The target's only tryptophan sits where a helix gives way to a short loop, beside a broad, greasy groove that a small helical binder can fill. The target is isopropylmalate synthase from Bacillales, or possibly one domain of it. Structures and outcomes alike were computed, not measured: each sequence change was judged by how a structure prediction model rated the resulting interface.

Target sequence: MNQMELVRFFMSASDADIQRFMRKKTGIELSLQEIQQLRPLLAGANMSWLLSGVPKDVLKRVDKVIGKEKRKQLMNLLN

Starting binder, 67 residues: MTIFEELSLMINRVKDEGLAEYFRKALTIRKKRLENAEKNGDSDETIYQIKMTIVYLKIMLYAALSN

The two are predicted to dock like this:
């Protein structure tokens, strides 16, 4: 039952819980609408993302949702 | 084999070593790949994909540590 628990967290948590998680852990403010649009992209997540990286088509969809400013904020996680 | 079966097998293996430990090892590998890609002058698109994969892994690591 603990298999895929991380995917379950993102798929089963409320939008507000995800918003709070992201703000607390990354400092990034995602709107509830952005979270609603990002959830379907996680539904396609699988172990190949760990091995081959996030697919380019998924990244393009994420960019359309969050925009250039939040993309820059995400880059702070590299540090 | 289906994607779900593949994922289940890998998650079962990772449970023995710790899920957070798996993500930390993956992050080390991807950070090294980023260093090499930047040194080699790889395309902006390639560098962006590596960077966003690191971001994804960090978020997954944060979630793993919060469970």
């Amino acid at each position: 039952m603990n298999q895929m628990e991380l995917v379950r967290f993102f798929m089963s948590a409320s939008d507000a819980d995800i918003q709070r998680f992201m703000r607390k852990k990354t400092g990034i403010e995602l709107s509830l609408q952005e979270i609603q649009q990002l959830r379907p992209l996680l539904a396609g997540a699988n172990m190949s993302w760990l091995l081959s990286g996030v697919p380019k088509d998924v990244l393009k969809r994420v960019d359309k949702v969050i925009g250039k400013e939040k993309r820059k904020q995400l880059m702070n996680l590299l540090n | 084999m289906t994607i779900f079966e593949e994922l289940s097998l890998m998650i079962n293996r990772v449970k023995d070593e710790g899920l957070a430990e798996y993500f930390r090892k993956a992050l080390t590998i991807r950070k090294k790949r980023l260093e090499n890609a930047e040194k080699n002058g790889d395309s902006d698109e390639t560098i962006y994909q590596i960077k966003m994969t690191i971001v994804y892994l960090k978020i997954m690591l944060y979630a793993a540590l919060s469970n």

That tryptophan is W49. Around it lie the target's leucines L50 and L51 and the loop residues G53 and V54. Further along are hydrophobic side chains from L59 to L78, interrupted by charged K56, D63 and R71. Another greasy patch, formed by the target's L6, F9, F10 and F21, has K25 at its edge.

The starting binder was modelled as three helices, with helix 3 supplying most of the contacts. Its Y56 lay against W49 and V54, while Y48 touched L59, D63 and R71 and hydrogen-bonded to D63. On helix 2, the side chain of R30 hydrogen-bonded to the backbone of L50 and L51. This binder was the first current lead.

## Q49H with S66K

The mutant carrying Q49H and S66K, both on helix 3, scored below the current lead, which was kept. Q49 had hydrogen-bonded through its side chain to the backbone of the target's V54 and had rested against K56 and L59. S66, near the end of the helix, sat at the margin of F21 and K25. Neither new side chain was placed reliably, so the contacts do not explain the drop. One plausible factor is that S66K brought a positive charge towards the target's own K25.

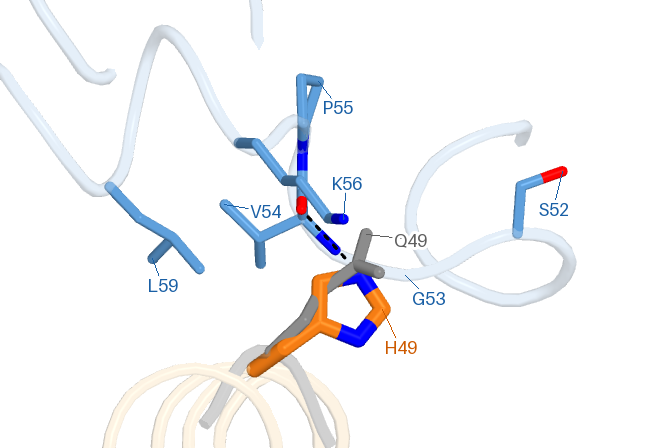
Binder replacement Q49H near target residues S52, G53, V54, K56 and L59, with the old side chain in gray, the new one in orange and the target's residues in blue. In every panel, a dashed line is a polar contact in that particular model; only those that persist from model to model count as bonds in the text.

## V55Y with A64Y

Replacing V55 and A64 with tyrosine, as V55Y and A64Y, gave a mutant whose predicted affinity decreased, and the lead stayed as it was. V55 had lain against the target's L74 and L77, and A64 against L6. The model gave no dependable position for either tyrosine. Both are much larger than the residues they replaced, so crowding is a reasonable inference, though not one the structure demonstrates.

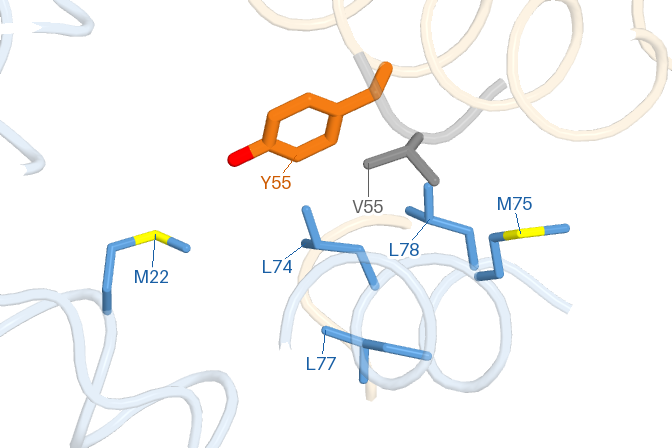
Binder replacement V55Y beside target residues M22, L74, M75, L77 and L78.

## T53S with Y62L

The next mutant combined T53S and Y62L, and its predicted binding was far weaker than the lead's. It was not carried forward. T53 had touched the target's G53 and hydrogen-bonded to the backbone of V54; Y62 had covered F21, K25 and T26. Serine keeps the hydroxyl but loses a methyl group, and leucine loses the aromatic ring. With both new side chains uncertainly placed, the loss cannot be assigned to either.

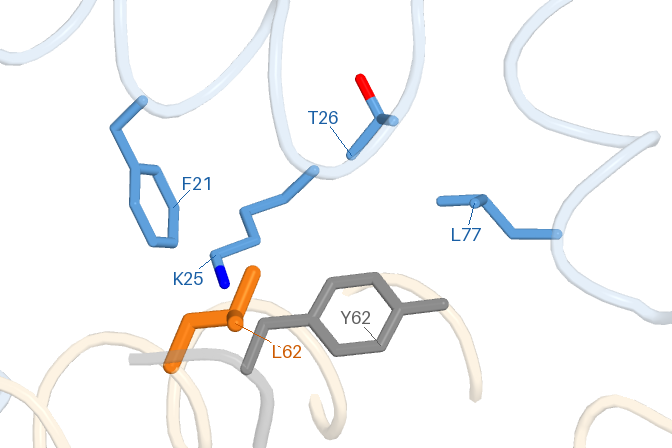
Binder replacement Y62L laid onto the earlier design's pose, near target residues F21, K25, T26 and L77.

## K58Y with Y62L

Here Y62L returned, this time beside K58Y, and the mutant scored above the current lead. Both replacements were carried forward. K58 had hydrogen-bonded to the backbone of the target's L77 and touched its side chain; Y58 gave that up and lay against K25 instead. L62 kept the contact with F21 but left K25 and T26. A likely benefit is that the binder no longer set a lysine close to the target's K25.

Elsewhere, the binder's I3 reached L78 and Y22 gained contact with M47, including a hydrogen bond to its backbone, while R30 lost its bond to L50. The result shows that Y62L can be tolerated in this pairing, but not which replacement helped.

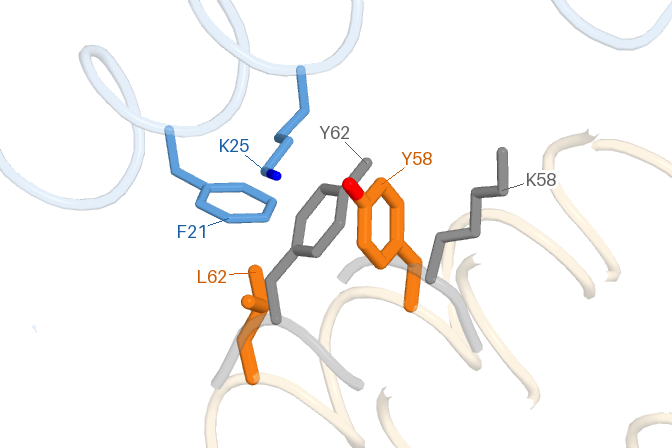
Binder replacements Y62L and K58Y near target residues F21 and K25, with the old binder laid onto the new pose.

## D44F with S66I

Adding D44F and S66I was expected to hurt binding badly, so the lead remained in place. D44, on helix 3, had skirted the target's R71 and M75, while S66 now rested against F9. Neither replacement settled into a trustworthy position. D44F removed a negative charge from the neighbourhood of positive R71, which may have contributed, but the contacts leave the size of the fall unexplained.

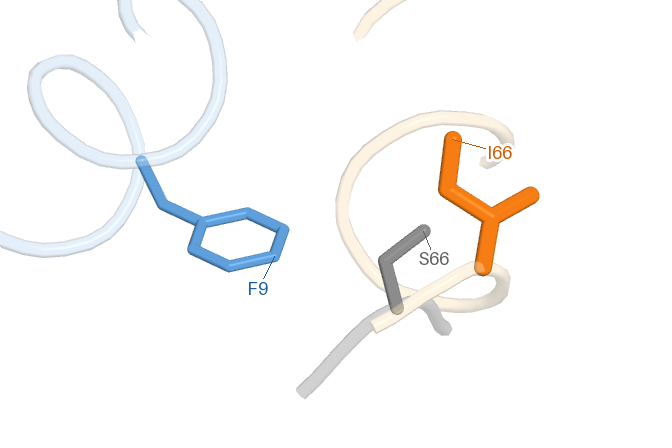
Binder replacement S66I laid onto the earlier design's pose, near target residue F9.

## K51S with S66F

For the mutant with K51S and S66F, predicted affinity decreased sharply, and neither replacement was kept. In the lead, K51 hydrogen-bonded to N79 and to the backbone of M75, and its long chain also lay along M75 and L78 of the target. Serine is too short to replace all of that, a probable cost. S66F put a large ring where a small side chain had touched F9. The model was unsure of both new side chains, so their shares of the loss remain open.

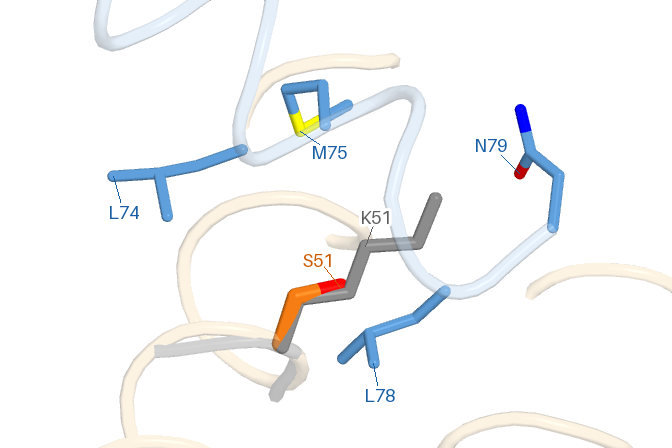
Binder replacement K51S laid onto the earlier design's pose, near target residues L74, M75, L78 and N79.

## K51F with I54L

The pair K51F and I54L produced a mutant far below the lead in predicted binding, and the lead was retained. Phenylalanine is bulky and greasy but cannot make the hydrogen bonds that K51 made to N79 and the backbone of M75, which offers a partial explanation. I54 had rested against the target's L78, and leucine there is a similar hydrophobic residue with a different shape. Neither was confidently positioned, so the effect of I54L alone is unknown.

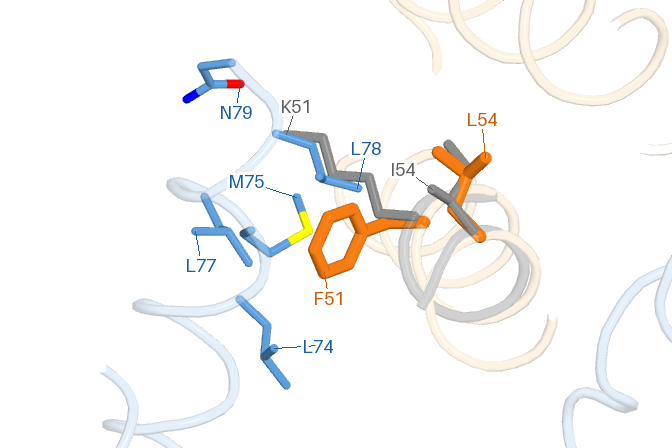
Binder replacements K51F and I54L laid onto the earlier design's pose, near target residues L74, M75, L77, L78 and N79.

## K15E with M52F

K15E, in the loop before helix 2, was paired with M52F on helix 3, and this mutant was predicted to bind far more strongly than the lead. It became the new lead. M52 had touched the target's L59 and L74; F52 left L74 but reached V54, L59, V62 and M75. A broad aromatic ring probably filled this hydrophobic pocket better than the slender methionine.

Position 15 had no lasting contact with the target before or after, so any contribution from K15E is unexplained. Nearby, D16 and L19 gained contact with N2, and L19 also reached Q3. In exchange, K51 lost its hydrogen bond and its contact with M75, and I47 also left M75.

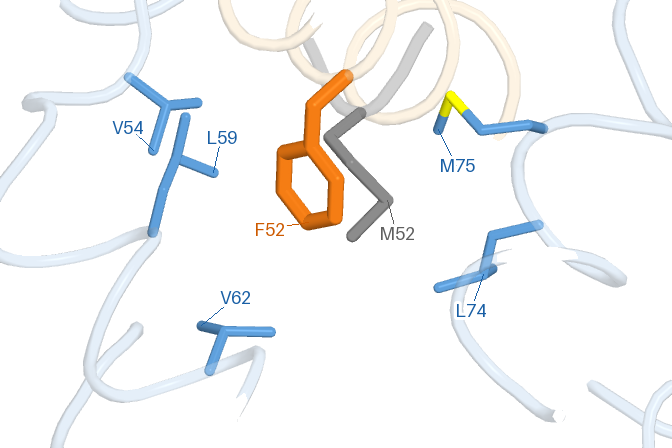
Binder replacement M52F near target residues V54, L59, V62, L74 and M75.

## Y22F with R30Q

Two helix 2 replacements, Y22F and R30Q, came next, and together they were expected to help. Both entered the current lead. Y22 had hydrogen-bonded to the backbone of the target's M47 and S48. F22 lost those bonds yet kept its contacts with M47, L50 and L51. Q30 bonded to the backbone of both L50 and L51, where R30 had bonded only to L51.

The ring at position 22 therefore appears to matter more than its hydroxyl, although the gain may owe much to Q30. T53 also gained contact with L50, while M60 lost L6.

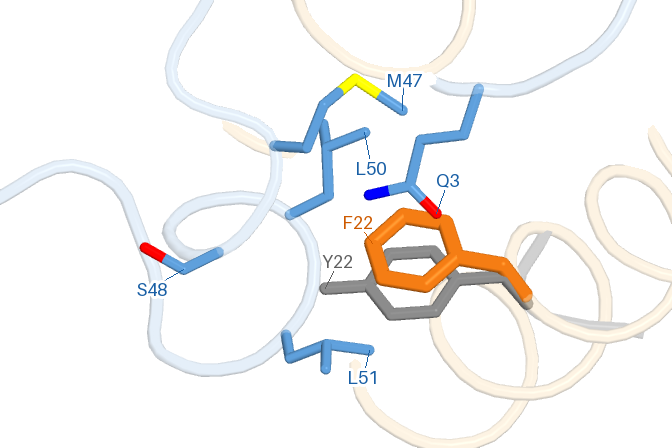
Binder replacement Y22F near target residues Q3, M47, S48, L50 and L51.

## Y48E with A64G

With Y48E and A64G in place, the mutant scored far below the lead and was dropped. Y48 had touched the target's L59, D63, R71 and M75 and hydrogen-bonded to D63. E48 formed a salt bridge with R71 and kept M75, but lost L59 and D63. An acid facing a site that includes acidic D63 is a plausible liability.

A64G gave up contact with L6. L19 also shifted from N2 and Q3 towards M1 and F9, so the damage cannot be pinned on position 48 alone.

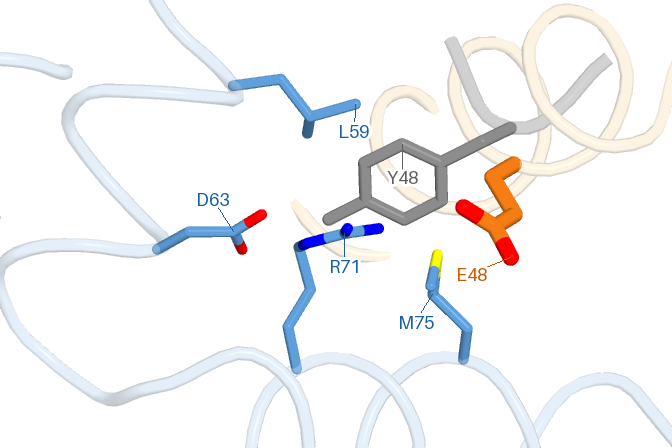
Binder replacement Y48E near target residues L59, D63, R71 and M75.

## I3Y with Y58N

A mutant with I3Y on helix 1 and Y58N on helix 3 suffered a large loss in predicted affinity, leaving the lead unchanged. Y3 still touched the target's L78, as I3 had. Y58 had been lying against L77, whereas N58 only grazed K25. A small, polar asparagine is a poor substitute for an aromatic ring on a leucine, which may explain part of the loss. D16 and L19 also let go of N2, and F52 lost M75.

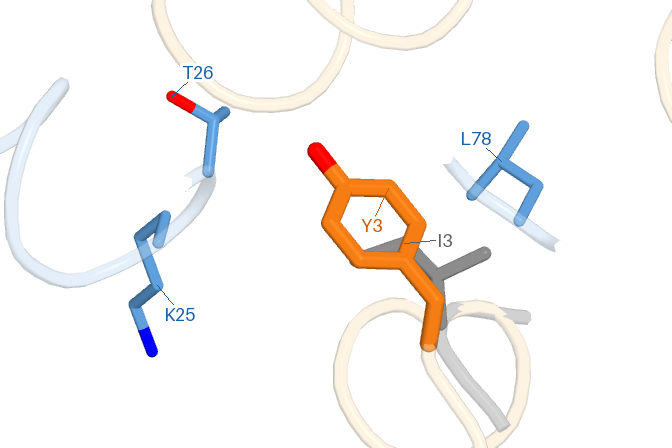
Binder replacement I3Y near target residues K25, T26 and L78, with the old binder laid onto the new pose.

## Y56L with M60R

Y56L and M60R made a mutant with much weaker predicted binding, and the lead was kept. Y56 had hydrogen-bonded to the backbone of N46 and lain against the target's W49, L50 and V54. L56 retained only L50 and picked up F10. M60 had touched F10, M47 and L50, but R60 held only F10. The likely costs were a lost aromatic ring and hydroxyl at one position and a charge placed among hydrophobic residues at the other. L19 also lost Q3 and L6.

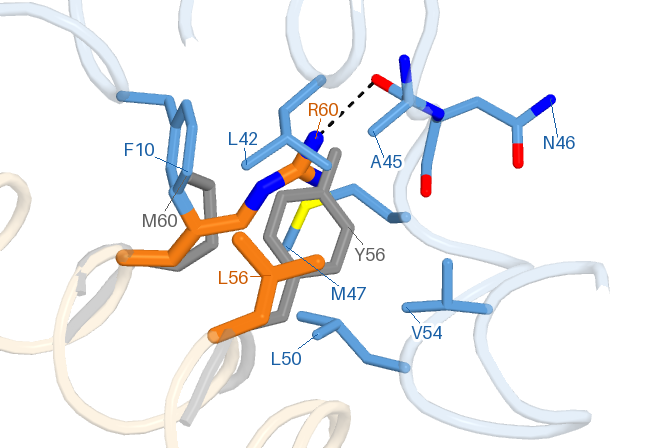
Binder replacements M60R and Y56L near target residues F10, L42, A45, N46, M47, L50 and V54, with the old binder laid onto the new pose.

## Q49R with Y58K

When Q49R was joined to Y58K, which restored the starting lysine, predicted binding was far weaker and the lead stood. Q49 had been bonding to the backbone of V54 and touching K56 and L59; Y58 had been resting on L77. Neither new side chain had a well-defined position. Both replacements added positive charge, and the target has K56 near one position and K25 near the other, so repulsion is a fair inference.

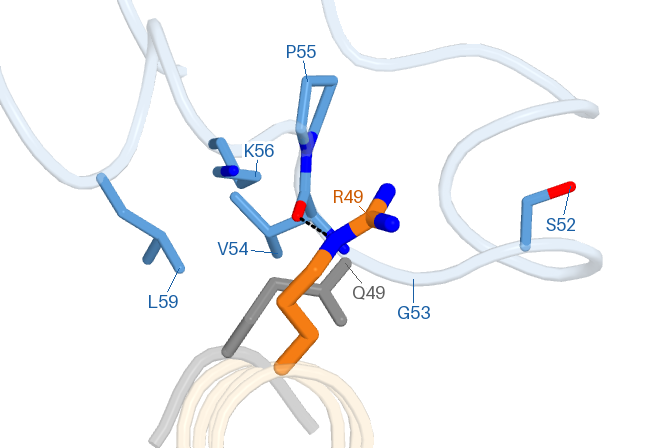
Binder replacement Q49R near target residues S52, G53, V54, K56 and L59.

## L19I with K25R

The conservative-looking pair L19I and K25R, both on the binder's helix 2, was expected to hurt strongly and was not adopted. I19 kept the target's N2 and Q3 but lost L6, perhaps because its branched side chain has a different shape from leucine's. The binder's R25 still touched L51, just as its K25 had.

Other contacts disappeared too: D16 with N2, I29 with L51, and the hydrogen bond from Y56 to the backbone of N46. These changes fit a loss, but do not account clearly for its size.

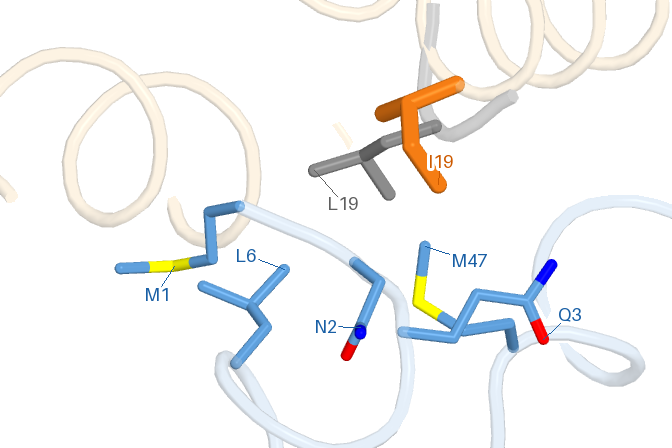
Binder replacement L19I near target residues M1, N2, Q3, L6 and M47.

## Q49G with A64Y

Q49G and A64Y together scored below the current lead, which carried on unchanged. Glycine has no side chain to bond to the backbone of V54, and G49 merely skimmed L59, so the loss of Q49's contacts is the simplest explanation. Y64 did find a partner, touching the target's M1 and hydrogen-bonding to its backbone, but the contact with L6 was gone. L19 also lost L6, and T46 lost its hydrogen bond to K56.

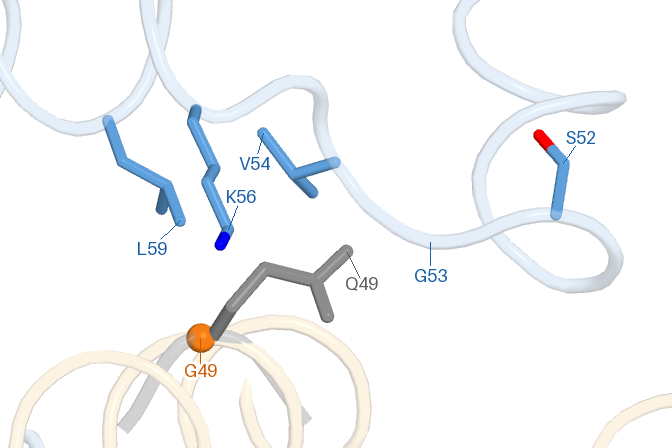
Binder replacement Q49G near target residues S52, G53, V54, K56 and L59.

## E45Q with A64Y

A64Y appeared again, now with E45Q, and predicted affinity decreased relative to the lead. Neither change was retained. E45 had lain against the target's K56; neutral Q45 only brushed it, plausibly because the attraction between opposite charges was gone. Y64 again exchanged L6 for M1. M60 lost L50 and N67 lost M1, so the harm may have come from either replacement or both.

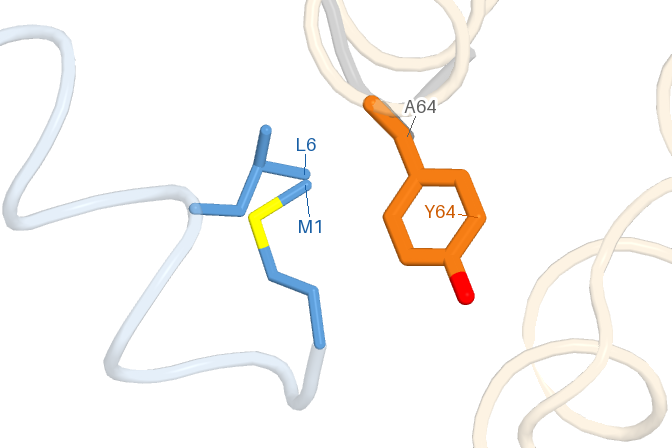
Binder replacement A64Y near target residues M1 and L6.

## Y48L with T53S

In the mutant bearing Y48L and T53S, predicted binding was weaker, and the lead was preserved. L48 still touched the target's R71 and M75 but lost L59 and D63, including the hydrogen bond to D63 that leucine cannot make. S53 kept G53 and the hydrogen bond to the backbone of V54, yet lost L50, consistent with its missing methyl group. The two losses occurred together and cannot be separated.

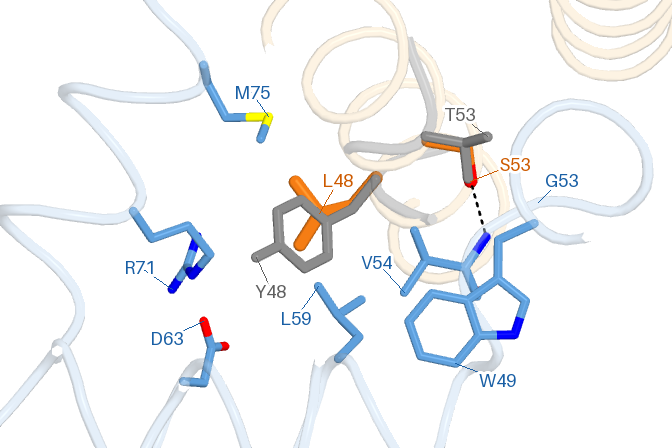
Binder replacements Y48L and T53S near target residues W49, G53, V54, L59, D63, R71 and M75.

## F22W with Y48V

F22W and Y48V gave another mutant that scored below the lead, so both were set aside. W22 gained a hydrogen bond to the backbone of M47 and kept M47 and L51, but lost L50. V48 was left at the fringe of L59, R71 and M75, without the bond to D63. Valine is probably too small to cover what the tyrosine had covered. Whether tryptophan at position 22 was harmful in itself remains unclear.

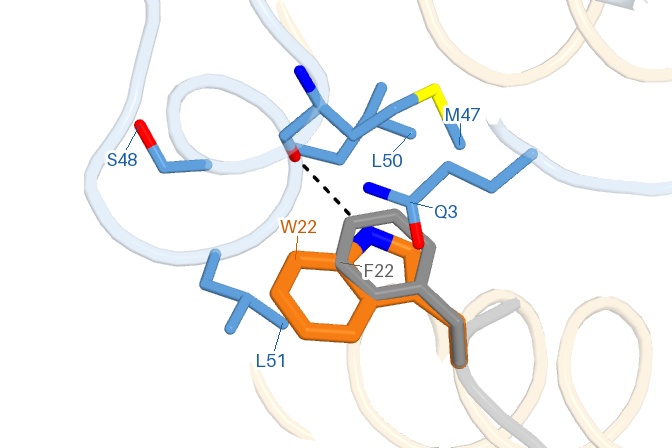
Binder replacement F22W near target residues Q3, M47, S48, L50 and L51.

## Y48R with K51I

Y48R and K51I yielded a mutant with far weaker predicted binding than the lead, which was again retained. R48 kept M75 but sat close to the target's R71, where two positive charges would be expected to repel. It also lost L59 and the hydrogen bond to D63. I51 moved from L78 to M75, and F52 lost V62. The like charges offer the clearest explanation, though K51I may have added to the loss.

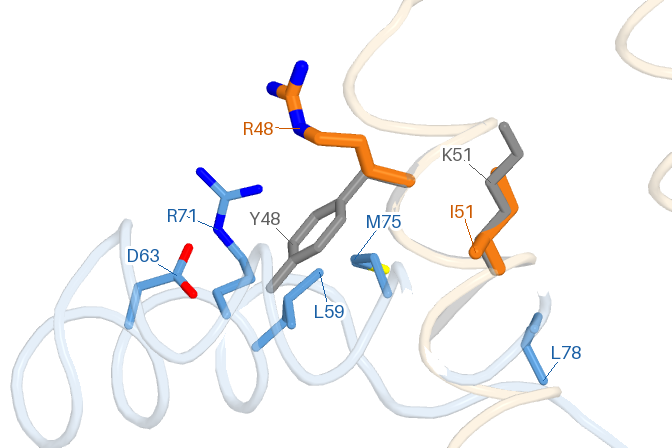
Binder replacements Y48R and K51I near target residues L59, D63, R71, M75 and L78.

## The best design and what this target wants

The best design carried K15E, Y22F, R30Q, M52F, K58Y and Y62L, and was predicted to bind far more strongly than the starting binder.

Final binder: MTIFEELSLMINRVEDEGLAEFFRKALTIQKKRLENAEKNGDSDETIYQIKFTIVYLYIMLLAALSN

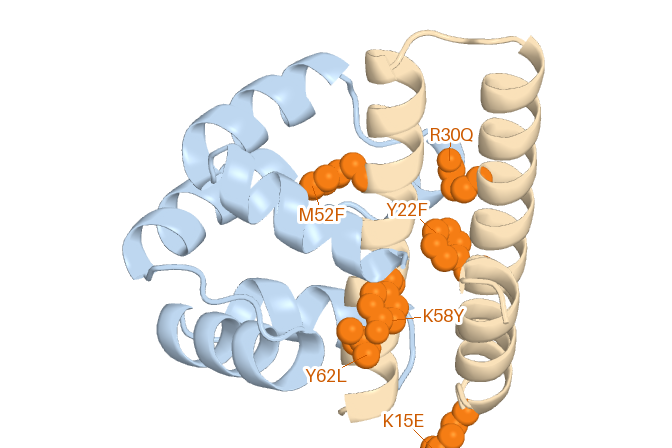
The whole final complex, with the target in pale blue, the binder in pale orange and the side chains that differ from the start shown as orange spheres.

The predictions favor a binder whose third helix carries the interface. At position 52, a phenylalanine suits the pocket formed by the target's V54, L59, V62 and M75. It arrived with K15E, so its share of that large gain is likely but unproven. Position 48 favors tyrosine, which combines a ring over L59 and M75 with a hydrogen bond to D63. Glutamate, leucine, valine and arginine all fared worse there, though each had a partner.

Beside the W49 loop, the predictions favor side chains that can bond to the target's backbone: Q49 and T53 to V54, and Y56 to N46. Histidine, arginine and glycine at 49, serine at 53 and leucine at 56 all came with losses. On helix 2, Q30 serves L50 and L51 in the same way, while F22 supplies a hydrophobic ring.

Around the target's L77 and K25, Y58 looks preferable to lysine or asparagine, and L62 is acceptable alongside it. L19 and a small A64 suit the patch near L6; glycine and tyrosine at 64 appeared only in weaker mutants. K51 is best left as lysine, since serine, phenylalanine and isoleucine all accompanied large losses. E45 is a sensible match for K56.

The main things to avoid are added positive charge near the target's K25, K56 or R71, charge in the greasy stretch around M60, and bulk at positions 55, 64 and 66. Because every mutant changed two residues, these remain preferences to test one at a time.